# Mutations in an antibody Fv against a bacterial SWIM zinc finger protein

The site on this bacterial SWIM zinc finger family protein mixes nonpolar side chains with positively charged ones, across helices and adjoining loops. A binder has to cover the former without stranding the charges of the latter. All structures and binding outcomes here were computed, and none was measured.

Target: MDLMTFIGKSSEANIGKAIREFSFRPPRVEIVEERENLVKAYVSTSEGGNFAVMLSEDTASCGCRDNFQKGEICKHILVLVFHLIKERNP

Starting Fv: VH: DVQLQQSGAELVRPGASVKLSCKASGYTFSRLNVHWVKQTPVHGLEWIGAIATFFDVNAYSQKFKGKATKTADKSSSTAYMELRSLTSEDSAVYYCTIEIHYHNYLDYWGQGTLVTVSS VL: DIVMTQSPKSMSMSVGERVTLSCKASENVDDDLSWYQQKPEQSPKLLIYGASNRFTGVPDRFTGSGSATDFTLTLSSVQAEDLADYYCGQRDPPQFTFGAGTKLELK

In silico complex, binder last:
């Protein structure tokens, strides 16, 4: 799966939120399942909550209000994407 | 172990600017937060700011906003700090020090760069 | 803004004495506190991280303790090479704050 696709679908505001969470404060990312075209994880940020996040080929979902109710690529999805980019670039 | 090599001492005039460098080796540069610290006999160690090099995100102590500007060059594994509008109060030893991402402490320190501002 | 208060400002000790240095935070900082040693004409170096963990190569006579707001650095038996300034540092991302330092001198 192409992780950059999720960034490209994201709003500038949500990208900014995720960058701030990722840069200095450790987000909590727990990978439950990781395959070539599927990632399932739990993500929490400094605002709290522990949200189930799924990436599948070109689709992403999260249980938070911004994704579940508004359909946005939320900061929780983006934090997972940034975590995966960091882990895959040693 | 991470090694930090800072640029040499600077003698500069009031009103000028100076750009200090800090080259890191022994660790993936994009996984480091590079911090800058000022030291004077009167104030001891003062934190200036940090740059998170993964996305080049800056944070500054309020005291040093407008005085210091930080950048980083991943291709050379080098962080920079520019001090502008120098006065005698900017005379100090300046350290770069690194925090391995998310450690919450300053793992390794550079040797320091003496900046002397003389009228 | 978090204020870090170190005490005493300085102290003079004899070799072999037990020394306790204090660092107090103006608000709860959990265990995100570290201790740094700066010997004369040297760069600072990390001694203690996470309030109580010795960094690599730090002698076991150095012990960090405390949590929340009250932290101490204890030297069980001061040696001549421990002549230095000692700073606590607190990390509250994105900010970092040093205390003013404690100067340890030998009699």
């Amino acid at each position: 799966m192409d992780l950059m696709t999720f960034i490209g679908k994201s709003s500038e505001a949500n990208i900014g939120k995720a960058i701030r969470e990722f840069s200095f404060r450790p987000p909590r990312v727990e990978i439950v399942e990781e395959r070539e075209n599927l990632v399932k994880a739990y993500v929490s940020t400094s605002e709290g909550g522990n949200f189930a996040v799924m990436l599948s080929e070109d689709t992403a979902s999260c249980g938070c209000r911004d994704n579940f109710q508004k359909g946005e690529i939320c900061k929780h999805i983006l934090v997972l994407v940034f975590h995966l980019i960091k882990e895959r670039n040693p | 172990d991470v090694q930090l090599q800072q640029s040499g001492a600077e003698l500069v005039r009031p009103g000028a600017s100076v750009k200090l460098s800090c080259k890191a080796s022994g660790y993936t540069f994009s996984r480091l937060n590079v911090h800058w610290v000022k030291q004077t006999p009167v104030h001891g160690l003062e934190w200036i700011g940090a740059i998170a090099t993964f996305f080049d995100v800056n944070a500054y102590s309020q005291k040093f906003k407008g005085k210091a500007t930080k950048t980083a060059d991943k291709s050379s594994s080098t962080a920079y700090m520019e001090l502008r509008s120098l006065t005698s109060e900017d005379s100090a030893v300046y350290y770069c020090t690194i925090e391995i991402h998310y450690h919450n402490y300053l793992d390794y320190w550079g040797q320091g760069t003496l900046v002397t501002v003389s009228s | 803004d978090i204020v870090m208060t170190q005490s005493p400002k300085s102290m003079s000790m004899s070799v072999g004495e037990r020394v306790t240095l204090s660092c107090k935070a103006s608000e709860n900082v959990d265990d995100d506190l570290s201790w740094y040693q700066q010997k004369p004409e040297q760069s600072p170096k990390l001694l203690i991280y996470g309030a109580s963990n010795r960094f690599t190569g730090v002698p076991d006579r150095f012990t960090g303790s405390g949590s929340a707001t009250d932290f101490t650095l204890t030297l069980s038996s001061v040696q001549a090479e421990d002549l230095a300034d000692y700073y606590c540092g607190q990390r509250d991302p994105p900010q970092f704050t040093f205390g003013a330092g404690t100067k340890l001198e030998l009699k």

Residues are numbered sequentially along each chain. The starting Fv had no reliable pose on the target. Each design was made from, and compared with, the best so far, called the parent.

Design 1. Heavy-chain p.Arg31His changed a CDR-H1 residue with no dependable contacts, since the parent lacked a pose. Predicted engagement of the target intensified, and the mutation was kept. His31 packed on target Lys86, where a mostly neutral ring probably avoided the repulsion that arginine would meet.

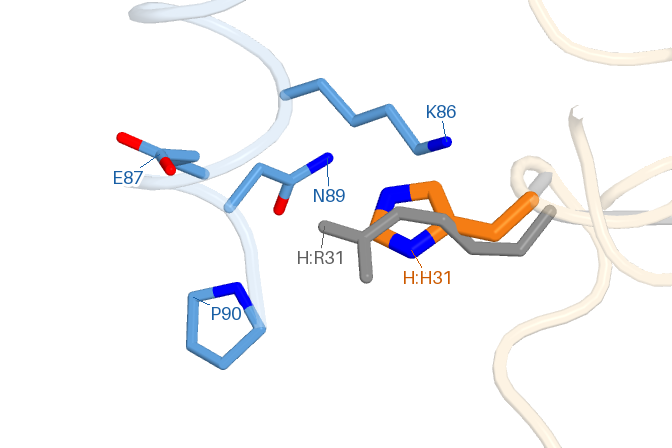
Heavy-chain p.Arg31His near target Lys86, Asn89 and Pro90, with the old side chain gray, the new one orange and target residues blue. In every panel, a dashed line is a polar contact in that particular model; the text goes by what most predictions agree on, which may be fewer bonds.

Design 2. Heavy-chain p.Ile51Phe/p.Tyr102Gln altered CDR-H2 and CDR-H3. Ile51 had grazed target Phe24, while Tyr102 had hydrogen-bonded to the backbone of target Phe22 and packed on Phe22, Arg25, Pro26 and Pro27. The computed outcome was a large loss, and the parent stood. No credible pose remained, and neither mutation could be blamed alone.

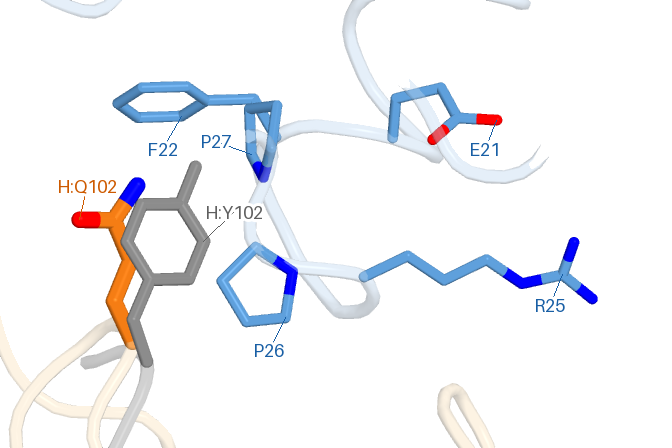
Heavy-chain p.Tyr102Gln near target Phe22, Arg25, Pro26 and Pro27.

Design 3. Heavy-chain p.Phe55Leu replaced a CDR-H2 ring that had rested on target Ile19, Phe22 and Phe82. Predicted affinity was reduced, and the mutation was dropped. The pose became uncertain, suggesting that leucine, though nonpolar, lacked the reach and flat face to cover this patch.

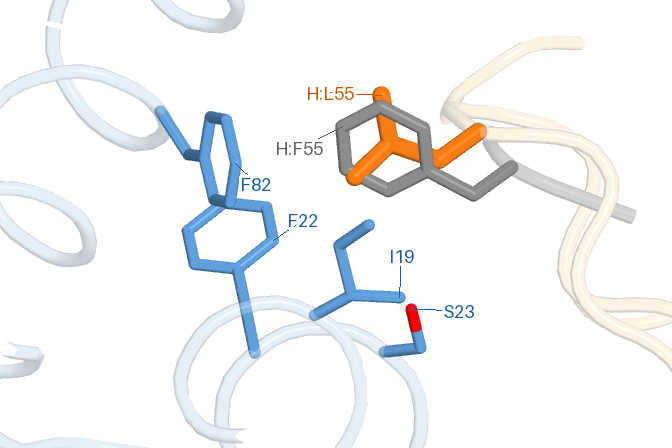
Heavy-chain p.Phe55Leu near target Ile19, Phe22 and Phe82.

Design 4. Heavy-chain p.Tyr102Trp/p.Asn104Met changed CDR-H3, where Tyr102 lay along target Phe22 and the Arg25 to Pro27 loop, and Asn104 only brushed Pro26. The modelled effect on binding was positive, and both mutations were carried forward. Trp102 kept the tyrosine's contacts except for target Arg25, and Met104 packed on target Pro26. Added nonpolar surface plausibly suited the prolines, but the credit could not be divided.

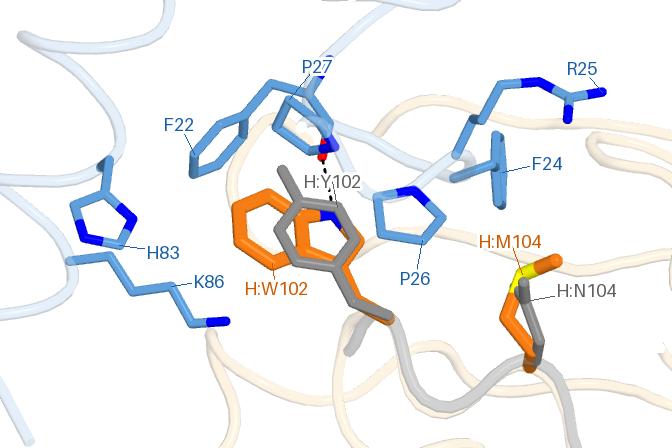
Heavy-chain p.Tyr102Trp/p.Asn104Met near target Phe22, Arg25, Pro26 and Pro27.

Design 5. Heavy-chain p.His31Arg/p.Trp102Ser restored the original arginine and shrank position 102. His31 had packed on target Lys86 and Pro90 and hydrogen-bonded to the Asn89 backbone; Trp102 had engaged target Phe22, Pro26 and Pro27. Predicted affinity fell sharply, and the pair was discarded. The pose was lost. Arg31 might have sufficed to cause this, given design 1, so serine's part was unknown.

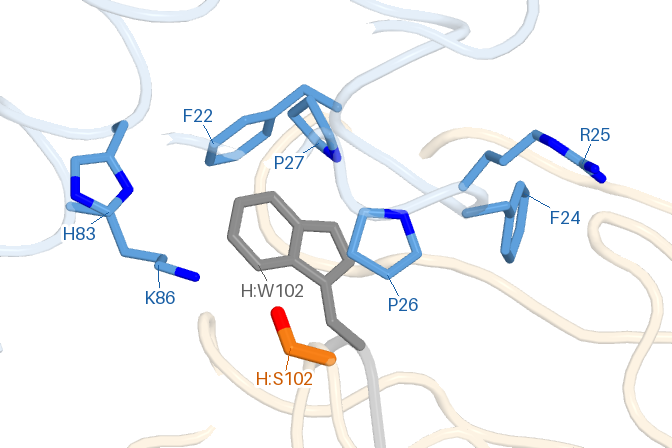
Heavy-chain p.Trp102Ser near target Phe22, Pro26 and Pro27.

Design 6. Light-chain p.Pro93Tyr replaced a CDR-L3 proline that had packed on target Phe24 and Arg25, with a backbone hydrogen bond to the latter. Modelled engagement waned greatly, leaving the parent in place. No reliable pose emerged, perhaps because proline had shaped the loop or tyrosine was too bulky.

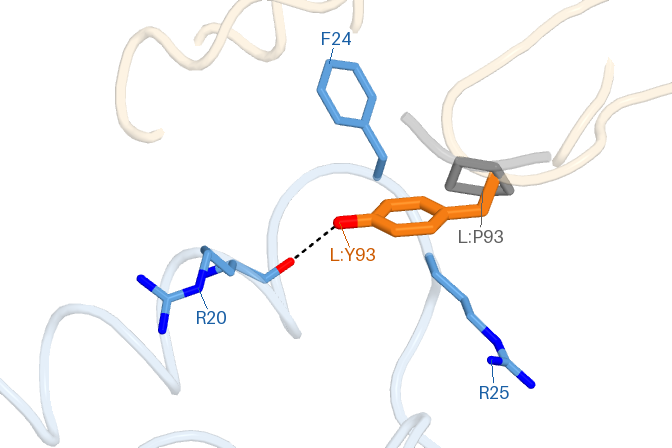
Light-chain p.Pro93Tyr near target Phe24 and Arg25.

Design 7. Light-chain p.Pro94Glu changed the next proline, which had packed on target Phe24. The predicted outcome was a gain, and this became the parent. Glu94 kept that contact while packing on target Arg20 and forming a salt bridge with it, and heavy-chain Asn58 added a backbone hydrogen bond to the same arginine. Charge pairing apparently outweighed the loss of packing on target Phe24 by heavy-chain Asn33 and light-chain Pro93, and of the latter's hydrogen bond.

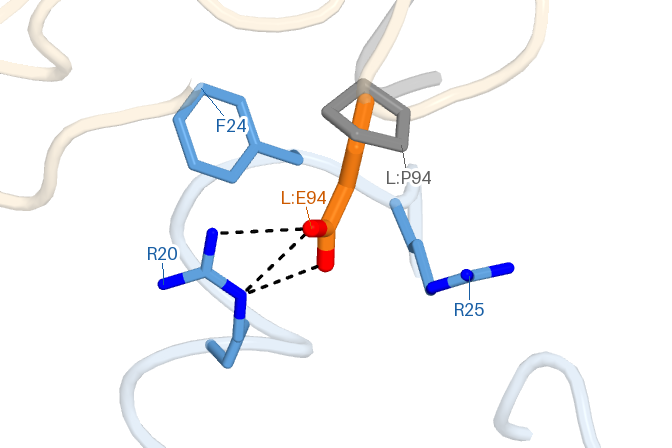
Light-chain p.Pro94Glu near target Arg20 and Phe24.

Design 8. Heavy-chain p.Asn33Gln/p.Phe54Gln altered CDR-H1 and CDR-H2. Asn33 had hydrogen-bonded to the backbone of target Ser23, and Phe54 had packed on target Phe22 and Lys86. Computed affinity was much reduced, and neither mutation was kept. The pose did not hold; a longer amide might have misplaced the hydrogen bond, or losing the ring might have uncovered nonpolar surface.

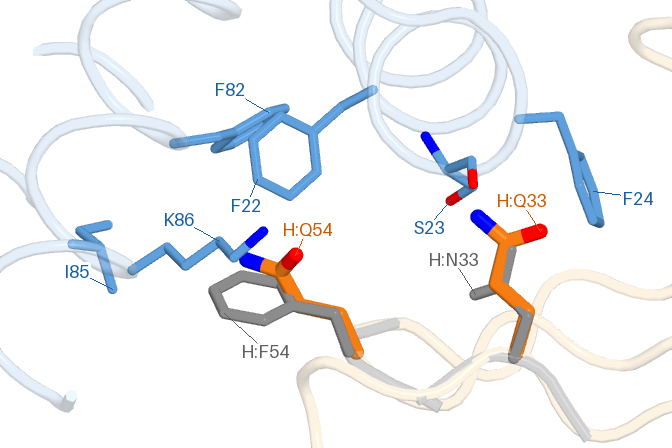
Heavy-chain p.Asn33Gln/p.Phe54Gln overlaid on the parent's pose, near target Phe22, Ser23 and Lys86.

Design 9. Heavy-chain p.Ala50Thr enlarged a CDR-H2 residue in glancing contact with target Phe24. The predicted effect was strongly negative, so alanine stayed. No dependable pose was found. So light a contact did not explain this, although a branched side chain might have crowded its neighbours.

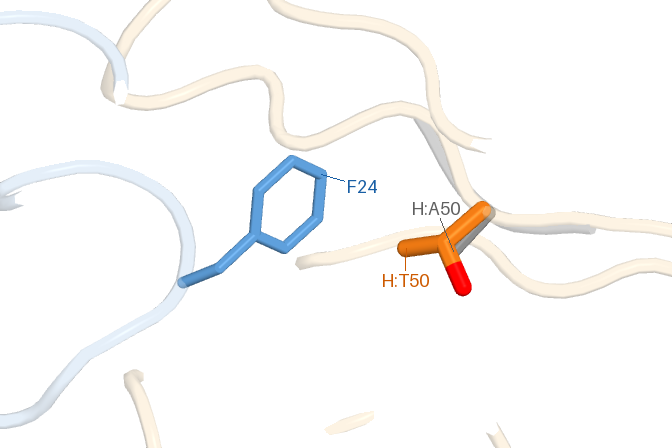
Heavy-chain p.Ala50Thr overlaid on the parent's pose, near target Phe24.

Design 10. Heavy-chain p.Trp102Gly removed the ring that had packed on target Phe22, Pro26 and Pro27 and hydrogen-bonded to the Phe22 backbone. Predicted affinity rose, and glycine was carried forward. Gly102 hardly reached target Pro26, but heavy-chain His101 now packed there, and Met104 on target Arg25. Heavy-chain Thr28 traded a hydrogen bond to target Pro90 for packing, while heavy-chain Val57 lost its packing on target Ser23 and His101 its hydrogen bond there. Glycine probably gave CDR-H3 the room or flexibility to settle differently.

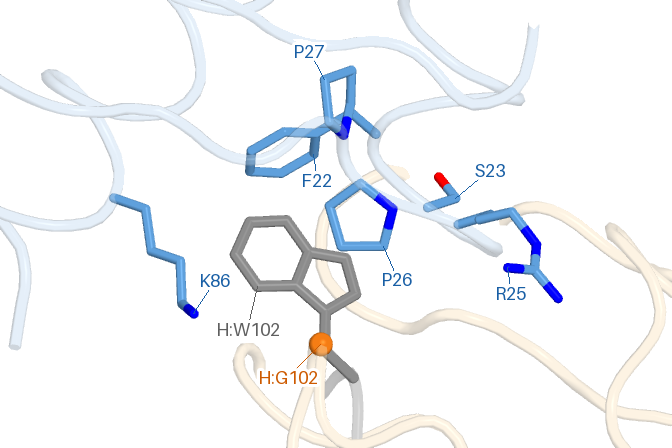
Heavy-chain p.Trp102Gly near target Phe22, Arg25, Pro26 and Pro27.

Design 11. Heavy-chain p.His31Asp came with light-chain p.Arg91Lys in CDR-L3. His31 had contacted target Lys86, Asn89 and Pro90; Arg91 had packed on target Phe24 and hydrogen-bonded to its backbone. Computed engagement waned, and the parent was retained. Asp31 formed a salt bridge with target Lys86 but left Asn89 and Pro90, and heavy-chain Thr28 also lost its packing on that proline. Lys91 kept the hydrogen bond and added a backbone one to target Arg25, but lost its packing. Either mutation could have been responsible.

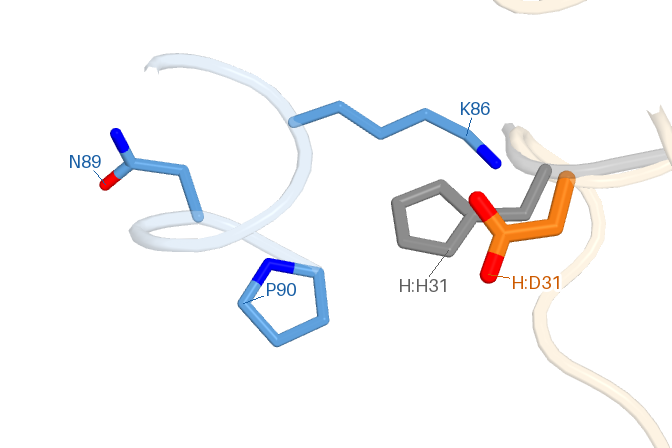
Heavy-chain p.His31Asp near target Lys86, Asn89 and Pro90.

Design 12. Heavy-chain p.Gly102Ala added a methyl group where glycine had skimmed target Pro26. The modelled outcome was a loss, and glycine stayed. Ala102 and heavy-chain Met104 packed on target Pro26, but heavy-chain His101 left it and Met104 left target Arg25. Heavy-chain Thr28 reverted to hydrogen bonding with target Pro90. Even a methyl seemed to undo the arrangement that glycine allowed.

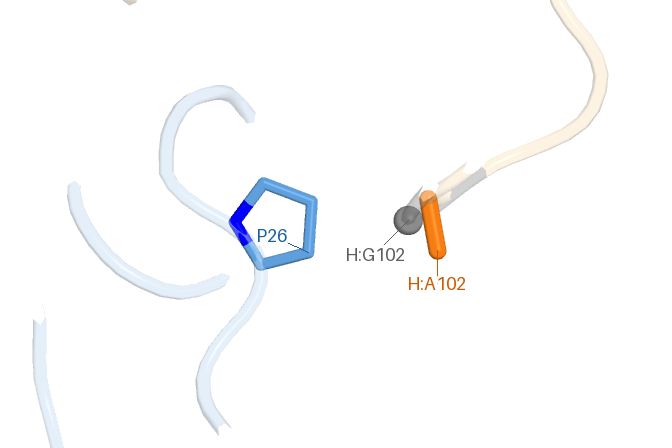
Heavy-chain p.Gly102Ala near target Pro26.

Design 13. Heavy-chain p.Gly102Val put a branched side chain at the same marginal contact with target Pro26. Predicted affinity was reduced, and valine was not kept. It packed on target Phe24, Arg25 and Pro26, yet heavy-chain His101 and Met104 shifted as they had with alanine. The placement of these neighbours appeared to matter more than direct packing by position 102.

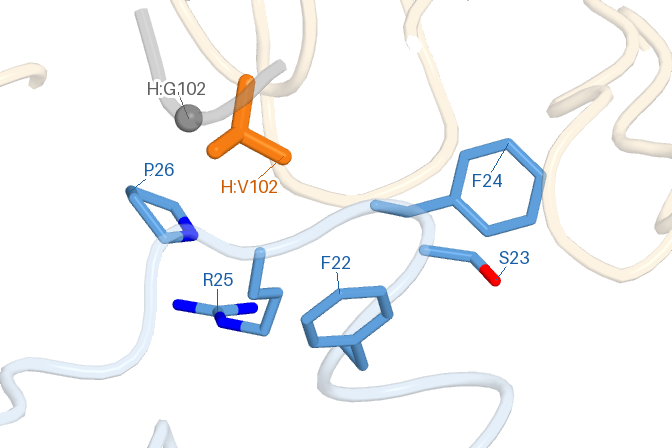
Heavy-chain p.Gly102Val near target Phe24, Arg25 and Pro26.

Design 14. Heavy-chain p.Thr28Gly removed a CDR-H1 side chain that had packed on target Pro90. The computed effect on binding was negative, and threonine remained. Gly28 made no lasting contact, suggesting that this peripheral packing was useful.

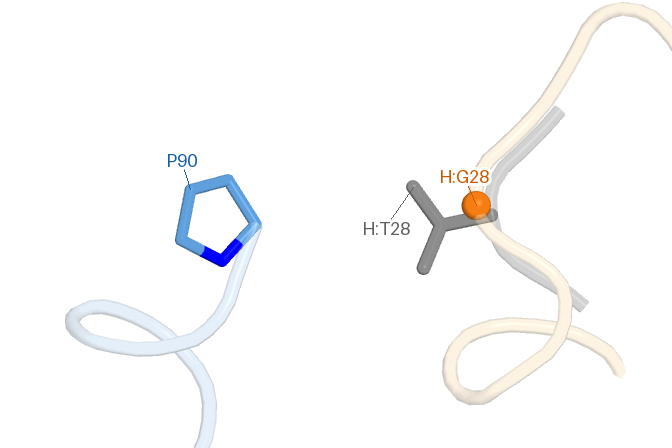
Heavy-chain p.Thr28Gly near target Pro90.

Design 15. Heavy-chain p.Phe55Ile revisited the ring lying on target Ile19, Phe22 and Phe82. Predicted affinity fell steeply, and the parent stood. Ile55 reached only target Ile19, and new packing by heavy-chain Val57 on target Ile19 and light-chain Glu94 on target Arg20 did not compensate. As with leucine, an aliphatic side chain seemed unable to replace the ring against the target's phenylalanines.

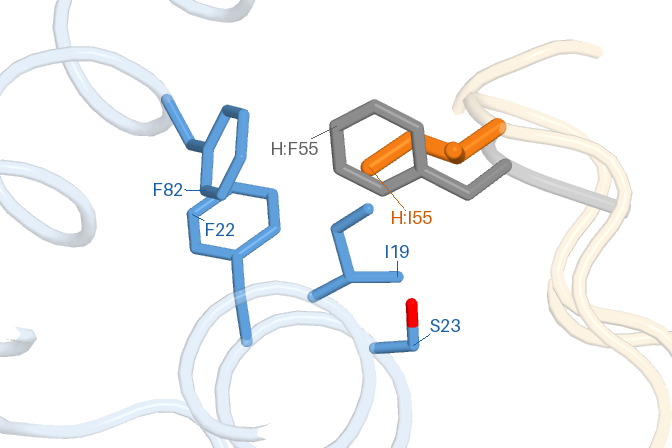
Heavy-chain p.Phe55Ile near target Ile19, Phe22 and Phe82.

Design 16. Heavy-chain p.His31Gln/p.Val57Asp changed the histidine at target Lys86, Asn89 and Pro90, and a CDR-H2 valine that had packed on target Arg20 and Phe24. Modelled engagement waned markedly, and both mutations were dropped. Gln31 touched only target Lys86. Asp57 formed a salt bridge with target Arg20 but lay against Ile19, Ser23 and Phe24, a probably costly setting for a charge. Heavy-chain Phe54 lost target Lys86, and heavy-chain His101 and Met104 shifted as before, while light-chain Glu94 gained packing on target Arg20 and Arg25. Neither mutation was isolated.

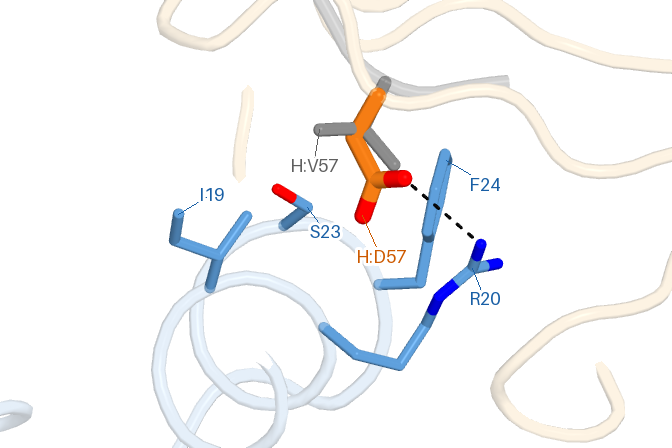
Heavy-chain p.Val57Asp near target Ile19, Arg20, Ser23 and Phe24.

Design 17. Heavy-chain p.His31Asp, now alone, replaced the histidine spanning target Lys86, Asn89 and Pro90. The predicted outcome was a large loss, and histidine stayed. Asp31 again paired with target Lys86 but gave up Asn89 and Pro90, and heavy-chain His101 and Met104 again shifted. The salt bridge apparently could not replace the ring's packing and hydrogen bond. The milder loss in design 11 suggested that light-chain Lys91 had offset some of the harm.

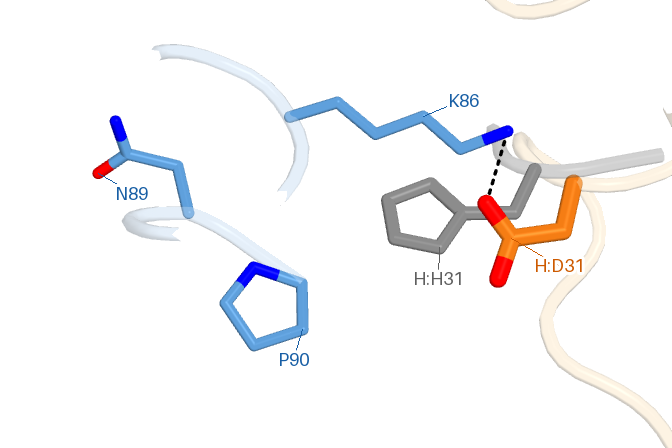
Heavy-chain p.His31Asp near target Lys86, Asn89 and Pro90.

Design 10 was the best overall, with a confidently modelled interface and far better predicted binding than the start. It carried heavy-chain p.Arg31His/p.Tyr102Gly/p.Asn104Met and light-chain p.Pro94Glu.

Final Fv: VH: DVQLQQSGAELVRPGASVKLSCKASGYTFSHLNVHWVKQTPVHGLEWIGAIATFFDVNAYSQKFKGKATKTADKSSSTAYMELRSLTSEDSAVYYCTIEIHGHMYLDYWGQGTLVTVSS VL: DIVMTQSPKSMSMSVGERVTLSCKASENVDDDLSWYQQKPEQSPKLLIYGASNRFTGVPDRFTGSGSATDFTLTLSSVQAEDLADYYCGQRDPEQFTFGAGTKLELK

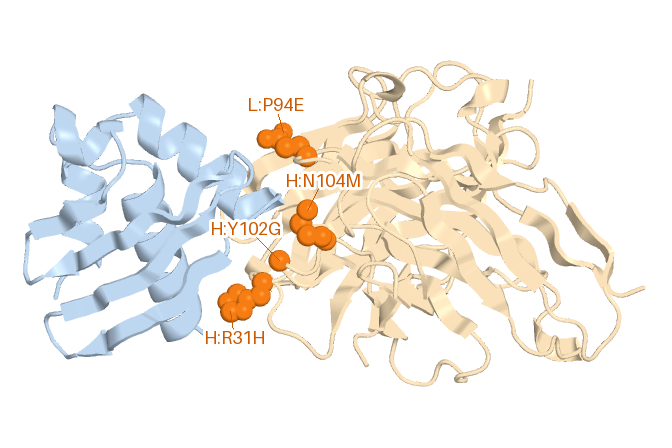
The final complex, with the target pale blue, the binder pale orange and side chains that differ from the start as orange spheres.

Against this target, the predictions favored an aromatic ring at heavy-chain 55, covering target Ile19, Phe22 and Phe82, with heavy-chain Phe54 alongside. At the target's Lys86 to Pro90 edge, they favored histidine at heavy-chain 31 and threonine at 28. In CDR-H3, they favored glycine at 102, which seemed to let His101 and Met104 settle on target Pro26 and Arg25. The target's arginines were met by light-chain acids, Glu94 at Arg20 and the untested Asp32 at Arg25, while target Phe24 was surrounded by heavy-chain Ala52, Val57 and Ala59 and light-chain Arg91 and Glu94.

The predictions disfavored leucine or isoleucine at heavy-chain 55, arginine or aspartate at 31, threonine at 50, side chains added to Gly102, and tyrosine at light-chain 93. They favored a new salt bridge where the residue also kept its existing packing, as light-chain Glu94 did, but not where it gave up such contacts, as heavy-chain Asp31 did.